The starting design is a helical minibinder of 67 residues, modelled against a plasmid stabilisation system protein from Methanomicrobiales. All structures and binding outcomes described here are computed predictions, not measurements.

Target sequence: MRYTLIYSKRAQRKLKRLPEEAAARIVRALELLAEEEYPHLQVKRLTNLPLFSLRVGTHRVILAFEHRQLVIMAVALDHRKNAYDNL

Starting binder sequence: QNPDIIRFFEQFRSPEELRRIRSDPVVRRAYRRFLRAAARAQREGPEESGARVARAVGNVDKALAAQ

Co-folded model of the target and the binder:
């Protein structure tokens, strides 16, 4: 394990509202990412933003990295099936 | 101001929260600090500066929750 995961309060609230199975899949995907030597290379950078996204099922997790302290921050969760997201 | 970072910020907040950013001086000050952090991070690249932006977003959310 190389990175420590920190969840924002906003991300924590969203996780609590998800079905248990979906929340568990998201948490496990983030834990696997934190075990990577270079986790930022395993995720997509958001265009024109200093942030990244990890896709997990029908959701995406918005991430920030603090490489000096080996921290991954889960900033927000988004539902990918929003109609505007598909346009 | 960077429209992409503004859109990102706004998509996760309720209309009431967004109204308070405009009307509450304490929240508005935290929001201005977030915008400055985002502008600095744009120059520095995402591997080094995204955490600063994320913390600034958290400070806005703290100001919104203070009541």
């Amino acid at each position: 394990m190389r990175y420590t995961l920190i969840y924002s309060k906003r991300a924590q609230r969203k996780l609590k509202r998800l079905p248990e199975e979906a929340a568990a899949r998201i948490v496990r995907a983030l834990e696997l990412l934190a075990e990577e030597e270079y986790p930022h290379l395993q995720v997509k950078r958001l265009t024109n933003l200093p942030l990244f996204s990890l896709r997990v099922g029908t959701h995406r997790v918005i991430l920030a990295f603090e490489h000096r302290q080996l921290v991954i921050m889960a900033v927000a969760l988004d539902h990918r099936k929003n109609a505007y997201d598909n346009l | 101001q960077n429209p992409d970072i503004i859109r990102f910020f706004e998509q996760f907040r309720s209309p009431e929260e967004l109204r308070r950013i405009r009307s509450d001086p304490v929240v508005r000050r935290a929001y201005r600090r977030f915008l400055r952090a985002a502008a600095r991070a744009q120059r520095e690249g995402p591997e080094e500066s995204g955490a600063r932006v994320a913390r600034a977003v958290g400070n806005v959310d703290k100001a919104l929750a203070a009541q």

The binder rests mainly on its first and fourth helices. From helix 1, F8 lies against the hydrophobic target residues L49, L51 and I62, while F12 meets target A76 and D78. From helix 4, V53 and A54 touch target P50 and M73, respectively. Binder E17 and D61 both form salt bridges with target R10. Each trial alters the binder's parent sequence, meaning the best design up to that point.

Trial 1 makes F8T/E17D/E47Y/A51G. In the parent sequence, F8 covers target L49, L51 and I62, E17 pairs with target R10, and E47 and A51 touch target H67 and E66. The variant ranks far lower and has no reliable bound pose. Threonine probably covers the hydrophobic patch poorly, although its effect cannot be separated from the other changes.

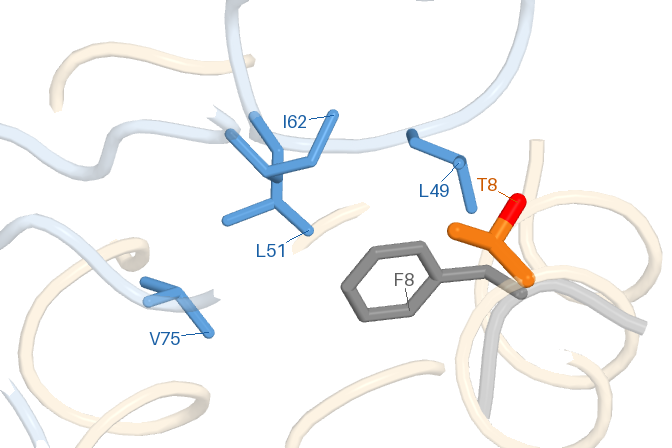
F8T is laid onto the parent pose, with the old side chain gray, the new one orange, and target L49, L51, I62 and V75 blue. Only one of the repeated predictions is pictured each time, with dashes for its possible hydrogen bonds; the text counts only contacts that most of the models share.

Trial 2 tests D4Y/I5M/P46I. D4 hydrogen bonds to target N48, I5 touches target L49, and loop residue P46 rests against target R45, P50 and F52. This combination is expected to hurt greatly, and its placement is uncertain. Larger side chains may crowd this stretch of the target, and tyrosine may not reproduce the aspartate's hydrogen bond.

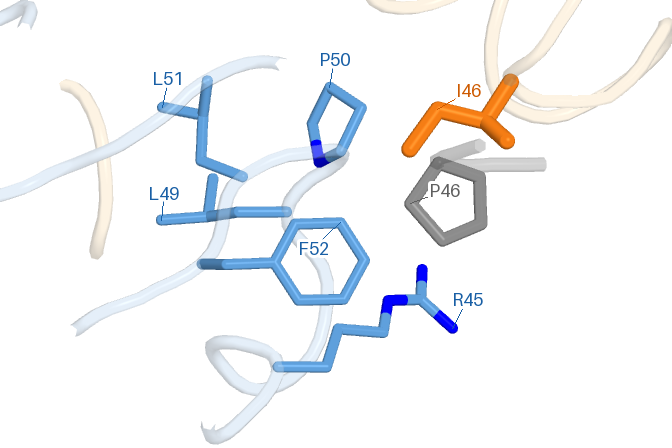
P46I is overlaid on the parent pose beside target R45, L49, P50, L51 and F52.

In trial 3, N2D/E47G/D61L replaces residues that hydrogen bond to the backbone of target N48, touch target H67 and pair with target R10, respectively. The result is far inferior by the score, with no dependable pose. Leucine cannot form the salt bridge, and glycine may loosen the start of helix 4.

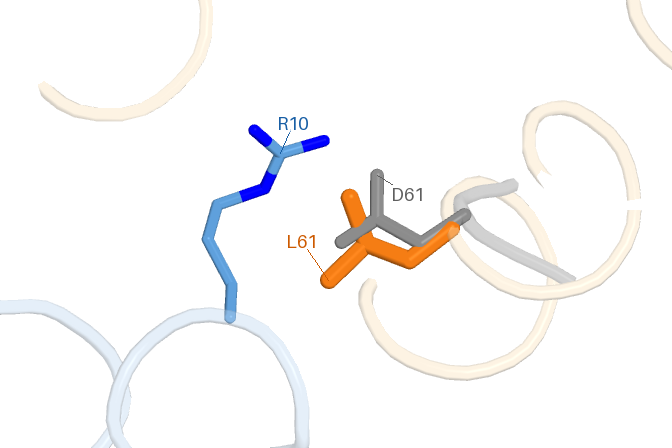
D61L is superimposed on the parent pose near target R10.

Trial 4 combines A41L/P46A/A54V/D61L. A41 and P46 both contact target P50, A54 meets target M73, and D61 pairs with target R10. A much weaker binder is expected, and no clear docking emerges. Added bulk at two small contact residues, together with the lost charge pair, is a plausible cause.

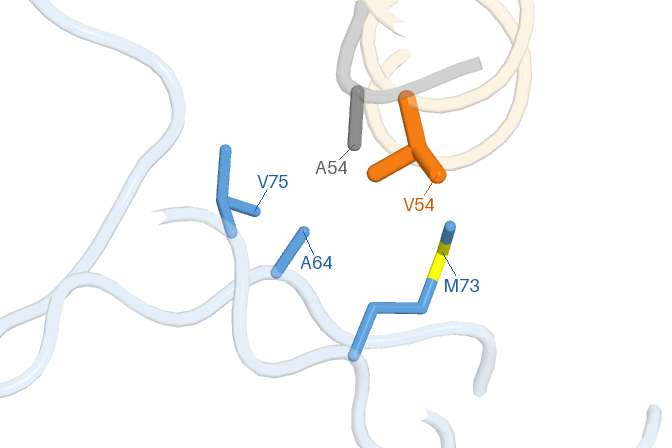
A54V is placed on the parent pose with target A64, M73 and V75.

Trial 5 introduces I5R/E17I/D61P, affecting the contact with target L49 and both salt bridges to target R10. It ranks far below the parent sequence and cannot be placed reliably. Likely liabilities include a charge beside the target leucine, the removal of both acids, and a proline that interrupts backbone hydrogen bonding within helix 4.

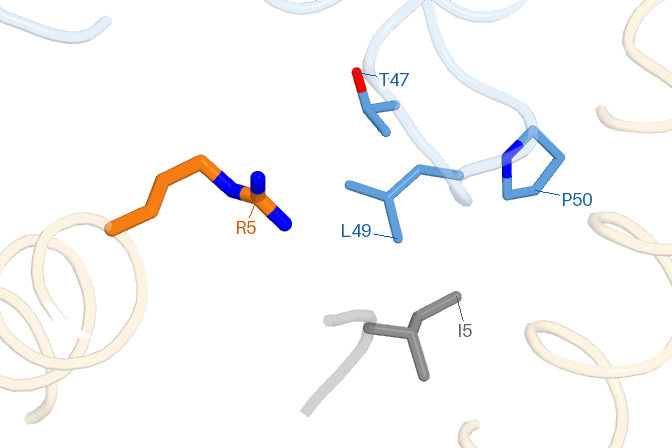
I5R is laid onto the parent pose near target T47, L49 and P50.

Trial 6 applies E17L/E47Y/A54S, where the original residues meet target R10, H67 and M73, respectively. By the score it is greatly inferior, and its contacts are uncertain. Leucine gives up a salt bridge, while serine's hydroxyl may be poorly suited to the nonpolar surface around the target methionine.

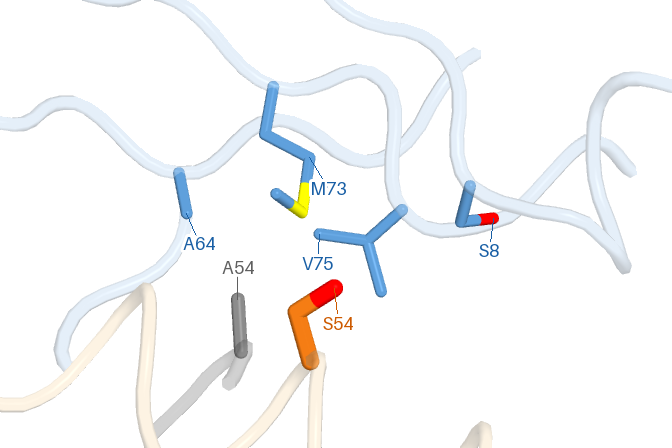
A54S is shown with target S8, A64, M73 and V75.

Trial 7 makes P46S/A51D/R55S. P46 lies against target R45, P50 and F52, A51 contacts target E66, and R55 only grazes target E66 and M73. These changes are expected to hurt substantially. No pose is well supported, but repulsion between the new aspartate and target E66 could contribute.

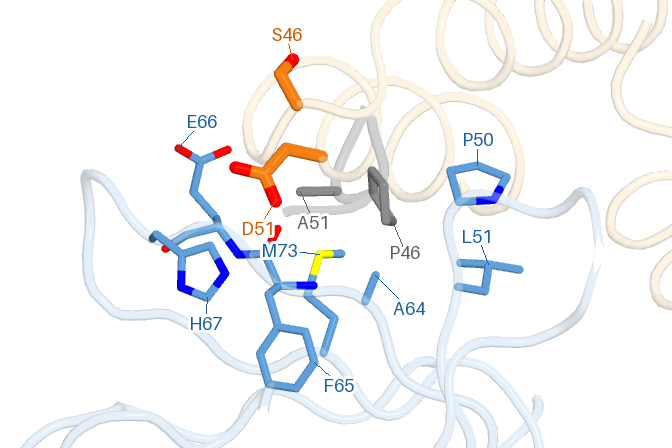
P46S/A51D is overlaid on the parent pose among target residues including P50, E66 and H67.

Trial 8 tests D4L/R13Y/A54W. D4 hydrogen bonds to target N48, binder R13 lies against the similarly charged target R10, and A54 touches target M73. The variant ranks much lower, without a trustworthy pose. Any relief of repulsion may be outweighed by losing the hydrogen bond and putting tryptophan in an alanine's space.

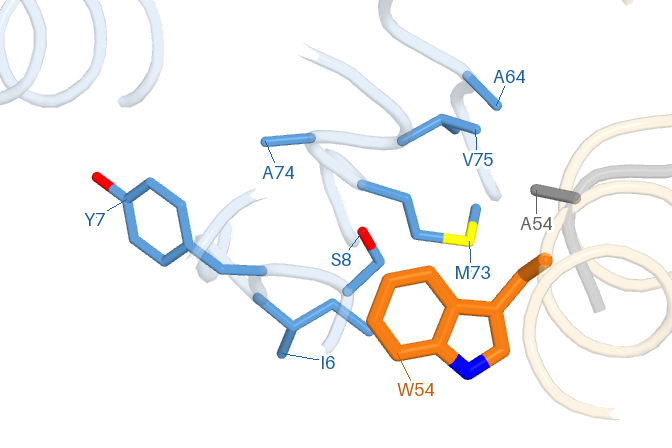
A54W is shown among target residues including A64, M73 and V75.

Trial 9 introduces F12Q/A41I/Q42Y. F12 contacts target A76 and D78 and makes a backbone hydrogen bond to target R10; in helix 3, A41 meets target P50 and Q42 brushes target N48. The design is expected to bind far more weakly, and its placement is unresolved. Glutamine could retain the backbone bond, so lost ring packing or crowding from helix 3 seems the likelier cost.

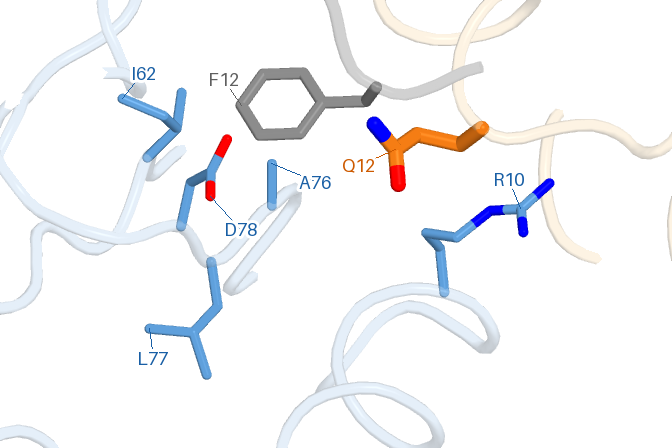
F12Q is shown with target R10, I62, A76, L77 and D78.

Trial 10 alters helix 4 with A51P/R55L/V57F. A51 touches target E66, R55 skims target E66 and M73, and V57 has no persistent partner. The variant ranks higher and becomes the parent sequence. F57 now reaches target V75 and A76, P51 keeps the contact with target E66, and L55 makes no lasting contact. Elsewhere, F8 gains target L46 and N2 loses its hydrogen bond. The new ring plausibly helps by covering unused hydrophobic surface, although it is not tested alone.

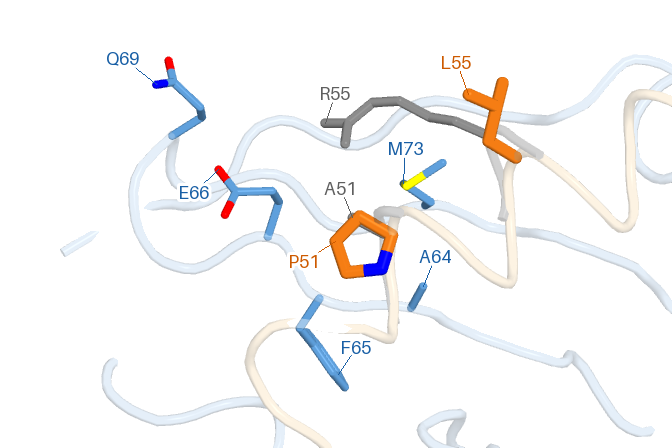
A51P/R55L is shown with target A64, F65, E66, Q69 and M73.

Trial 11 makes N2S/I5Y/Q11E. In the new parent sequence, N2 has no regular partner, I5 touches target L49, and Q11 hydrogen bonds to target R60. The outcome is far inferior by the score. Yet Y5 still meets target L49, E11 forms a salt bridge with target R60, and S2 stays free. These contacts do not explain the decline.

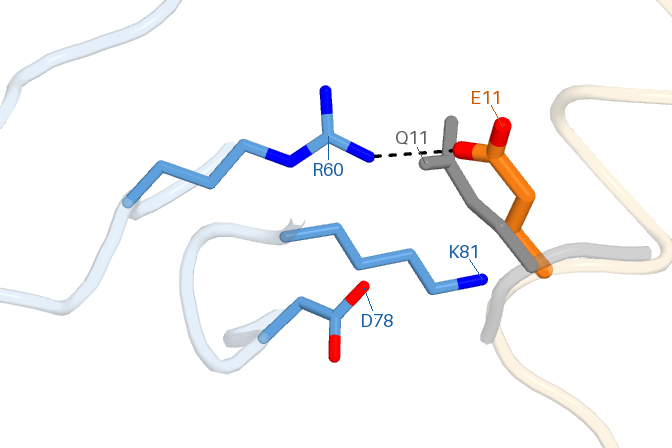
Q11E is shown with target R60, D78 and K81.

Trial 12 combines S49A/G50P/V53L/F57Y. S49 and G50 lightly touch target P50, with G50 also near target L51 and A64; V53 rests on target P50, and F57 on target V75 and A76. Much weaker binding is expected, with no convincing pose. Helix 4 may lack room for larger residues on this face, or tyrosine's hydroxyl may be awkward to bury.

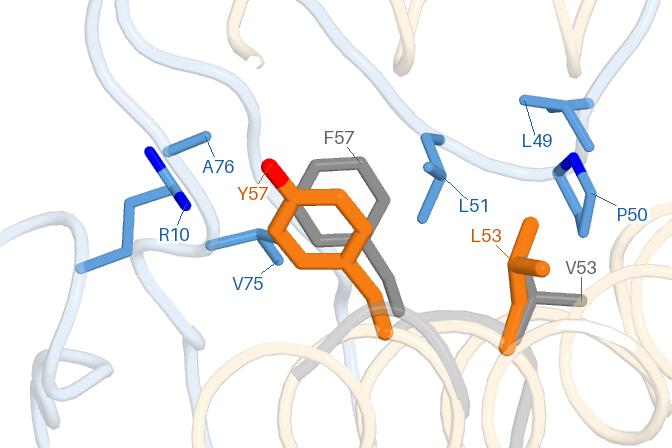
V53L/F57Y is laid onto the parent pose near target residues including P50, V75 and A76.

Trial 13 tests F8M/R13M/A54I/L64F. F8 contacts target L46, L49, L51 and I62, A54 meets target M73, and target R10 is touched by binder R13 and, marginally, L64. The design ranks far lower and lacks a reliable pose. Losing the ring at position 8 and adding a branched side chain at 54 may both disturb packing, even though the replacements are hydrophobic.

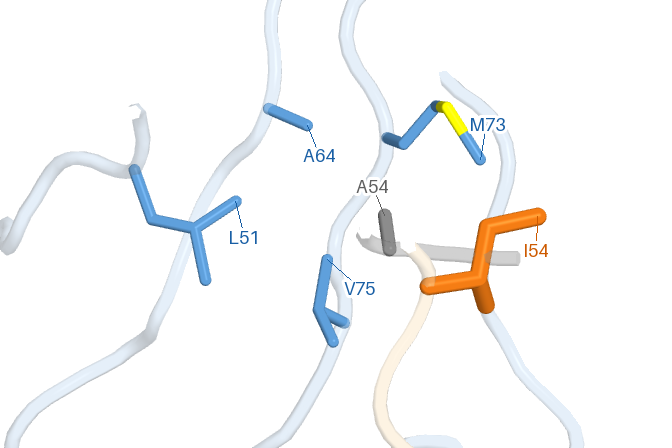
A54I is superimposed on the parent pose with target L51, A64, M73 and V75.

Trial 14 applies F12E/R13F/K62R. F12 lies against target I62, A76, L77 and D78, binder R13 adjoins target R10, and K62 has no stable contact. Together the changes are expected to hurt severely. E12 keeps the backbone bond to target R10 and gains a salt bridge with target K14, but sits near the acidic target D78. F13 rests on target R10, and R62 grazes target K9. Binder I5 and F9 gain contacts, while Q11, V53 and F57 lose some. Repulsion and reduced packing at position 12 may outweigh the new charge pair.

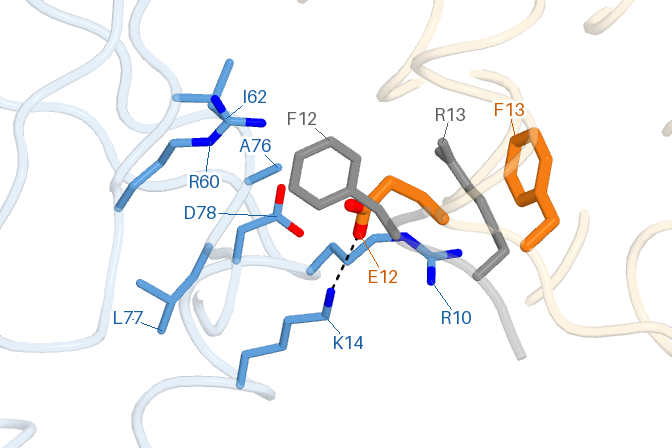
F12E/R13F is shown among target residues including R10, K14, A76 and D78.

Trial 15 introduces G50L/A54L/F57Q. G50 just reaches target P50, L51 and A64, A54 touches target M73, and F57 covers target V75 and A76. The variant is greatly inferior by the score, and its docking is uncertain. The leucines may hold helix 4 away from the target, while glutamine offers less nonpolar surface than phenylalanine.

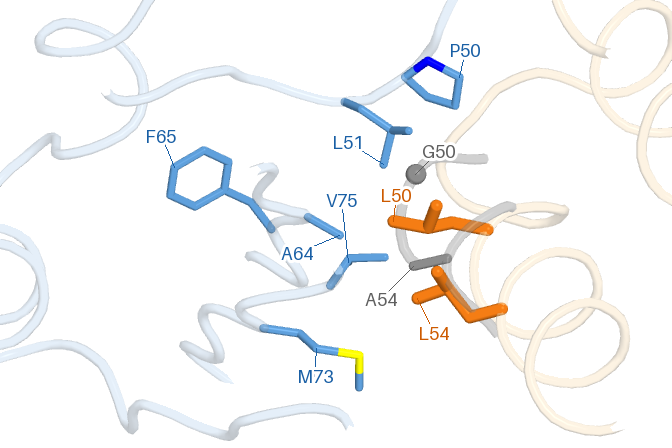
G50L/A54L is shown with target P50, L51, A64, F65, M73 and V75.

Trial 16 makes N2S/Q11Y/P46Y. N2 is unengaged, Q11 hydrogen bonds to target R60, and P46 meets target R45 and P50. This design is expected to be a far weaker binder, with no dependable placement. Either tyrosine could be too bulky for its site.

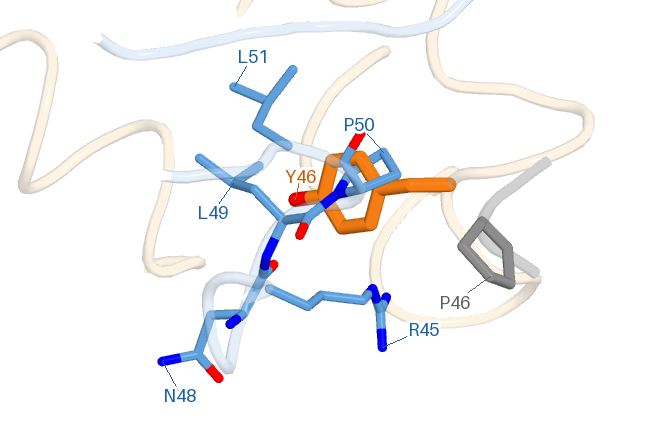
P46Y is overlaid on the parent pose beside target R45, N48, L49, P50 and L51.

Trial 17 tests I5F/F8W/F12K/E17Y. I5 and F8 share the patch around target L49, F12 covers target I62 and A76 through D78, and E17 pairs with target R10. It ranks much lower, and no clear pose results. Larger rings may overfill the patch, while adding lysine and removing glutamate probably makes the approach to target R10 less favorable.

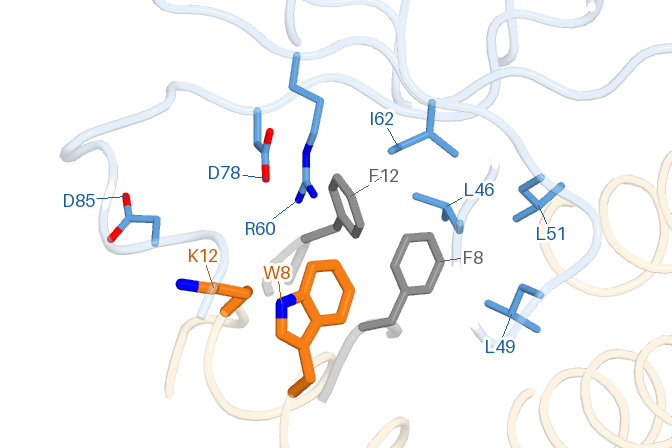
F8W/F12K is placed on the parent pose among target residues including L49, L51, I62 and D78.

Trial 18 combines R13F/A38L/P46T/P51A. Binder R13 abuts target R10, A38 brushes target L49, P46 contacts target R45 and P50, and P51 touches target E66. The variant is superior by the score and becomes the parent sequence. F13 lies against target R10, L38 packs against target L49, T46 only grazes target P50, and the restored A51 still meets target E66. F9 gains target L51, F57 gains target R10, and E47 hydrogen bonds to target H40, while D4 loses its hydrogen bond and F8 leaves target L49 and L51. Relief of charge repulsion and fuller packing from helix 3 are plausible benefits. R13F also appears in trial 14, however, so it does not ensure improvement.

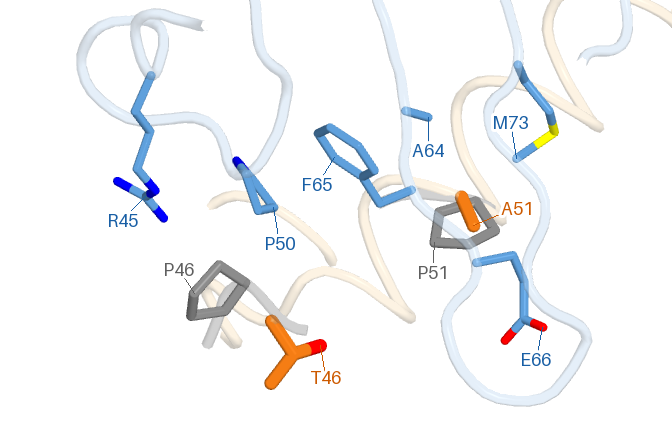
P46T/P51A is shown with target R45, P50, A64, F65, E66 and M73.

Trial 19 applies F13Y/Q42R/E48A/D61L. F13 rests on target R10, Q42 skims target N48 and L49, E48 has no steady partner, and D61 forms salt bridges with target R10 and target R13. The variant ranks far lower and adopts a different pose. R42 hydrogen bonds to target T4 and the backbone of target Q69, L61 meets target P50, Y13 brushes target E66, and A48 remains free. Removing the acid may release an anchor that orients helix 4, consistent with the other variants lacking D61.

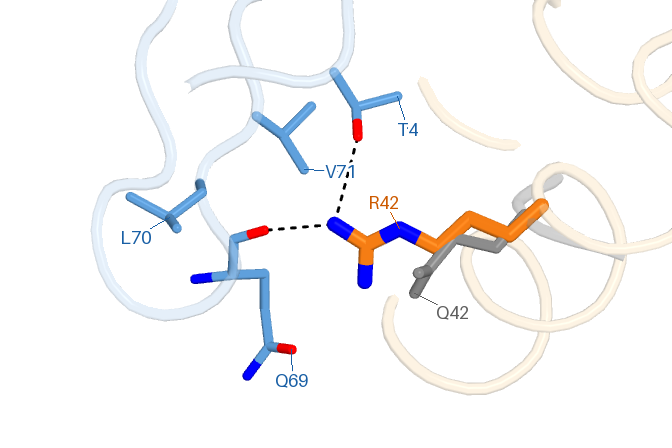
Q42R is shown with target T4, Q69, L70 and V71, with the earlier binder laid onto the new pose.

The best design overall comes from trial 18. It carries R13F/A38L/P46T/R55L/V57F relative to the start, ranks far higher than that design, and has a confidently predicted interface.

Final binder sequence: QNPDIIRFFEQFFSPEELRRIRSDPVVRRAYRRFLRALARAQREGTEESGARVALAFGNVDKALAAQ

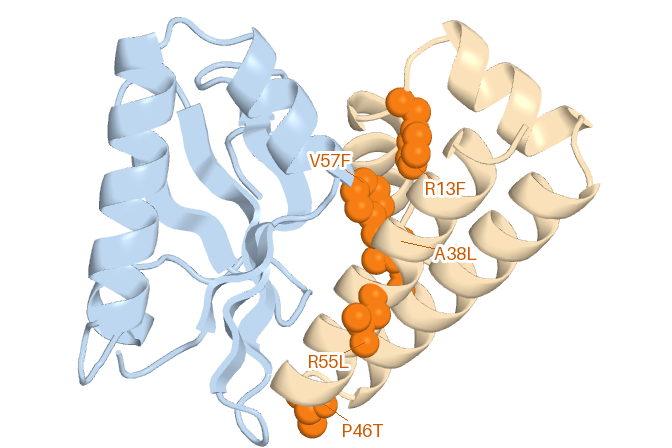
The final complex shows the target in pale blue, the binder in pale orange, and side chains that differ from the start as orange spheres.

For this target, the predictions favor broad hydrophobic coverage alongside acids that engage its arginines. Since every trial combines changes, the preferences of individual positions remain inferences. Phenylalanines carry much of the interface: F8 against target I62, Y84 and L87, F9 against target L51, F12 against target A76 and D78, and F57 against target V75 and R10. Aliphatic I5 and L38 cover target L49. Around target R10, the favored arrangement is an uncharged F13 with acidic E17 and D61, the latter also reaching target R13. Polar Q11 and E47 add hydrogen bonds to target N82 and H40.

Small side chains are favored at binder positions 41, 50 and 54, while alanine and proline at 51 both occur in improved designs. The predictions argue against removing the acids at 17, 47 or 61, replacing the phenylalanines at 8, 12 or 57, enlarging A54, or placing acids beside target E66 or D78.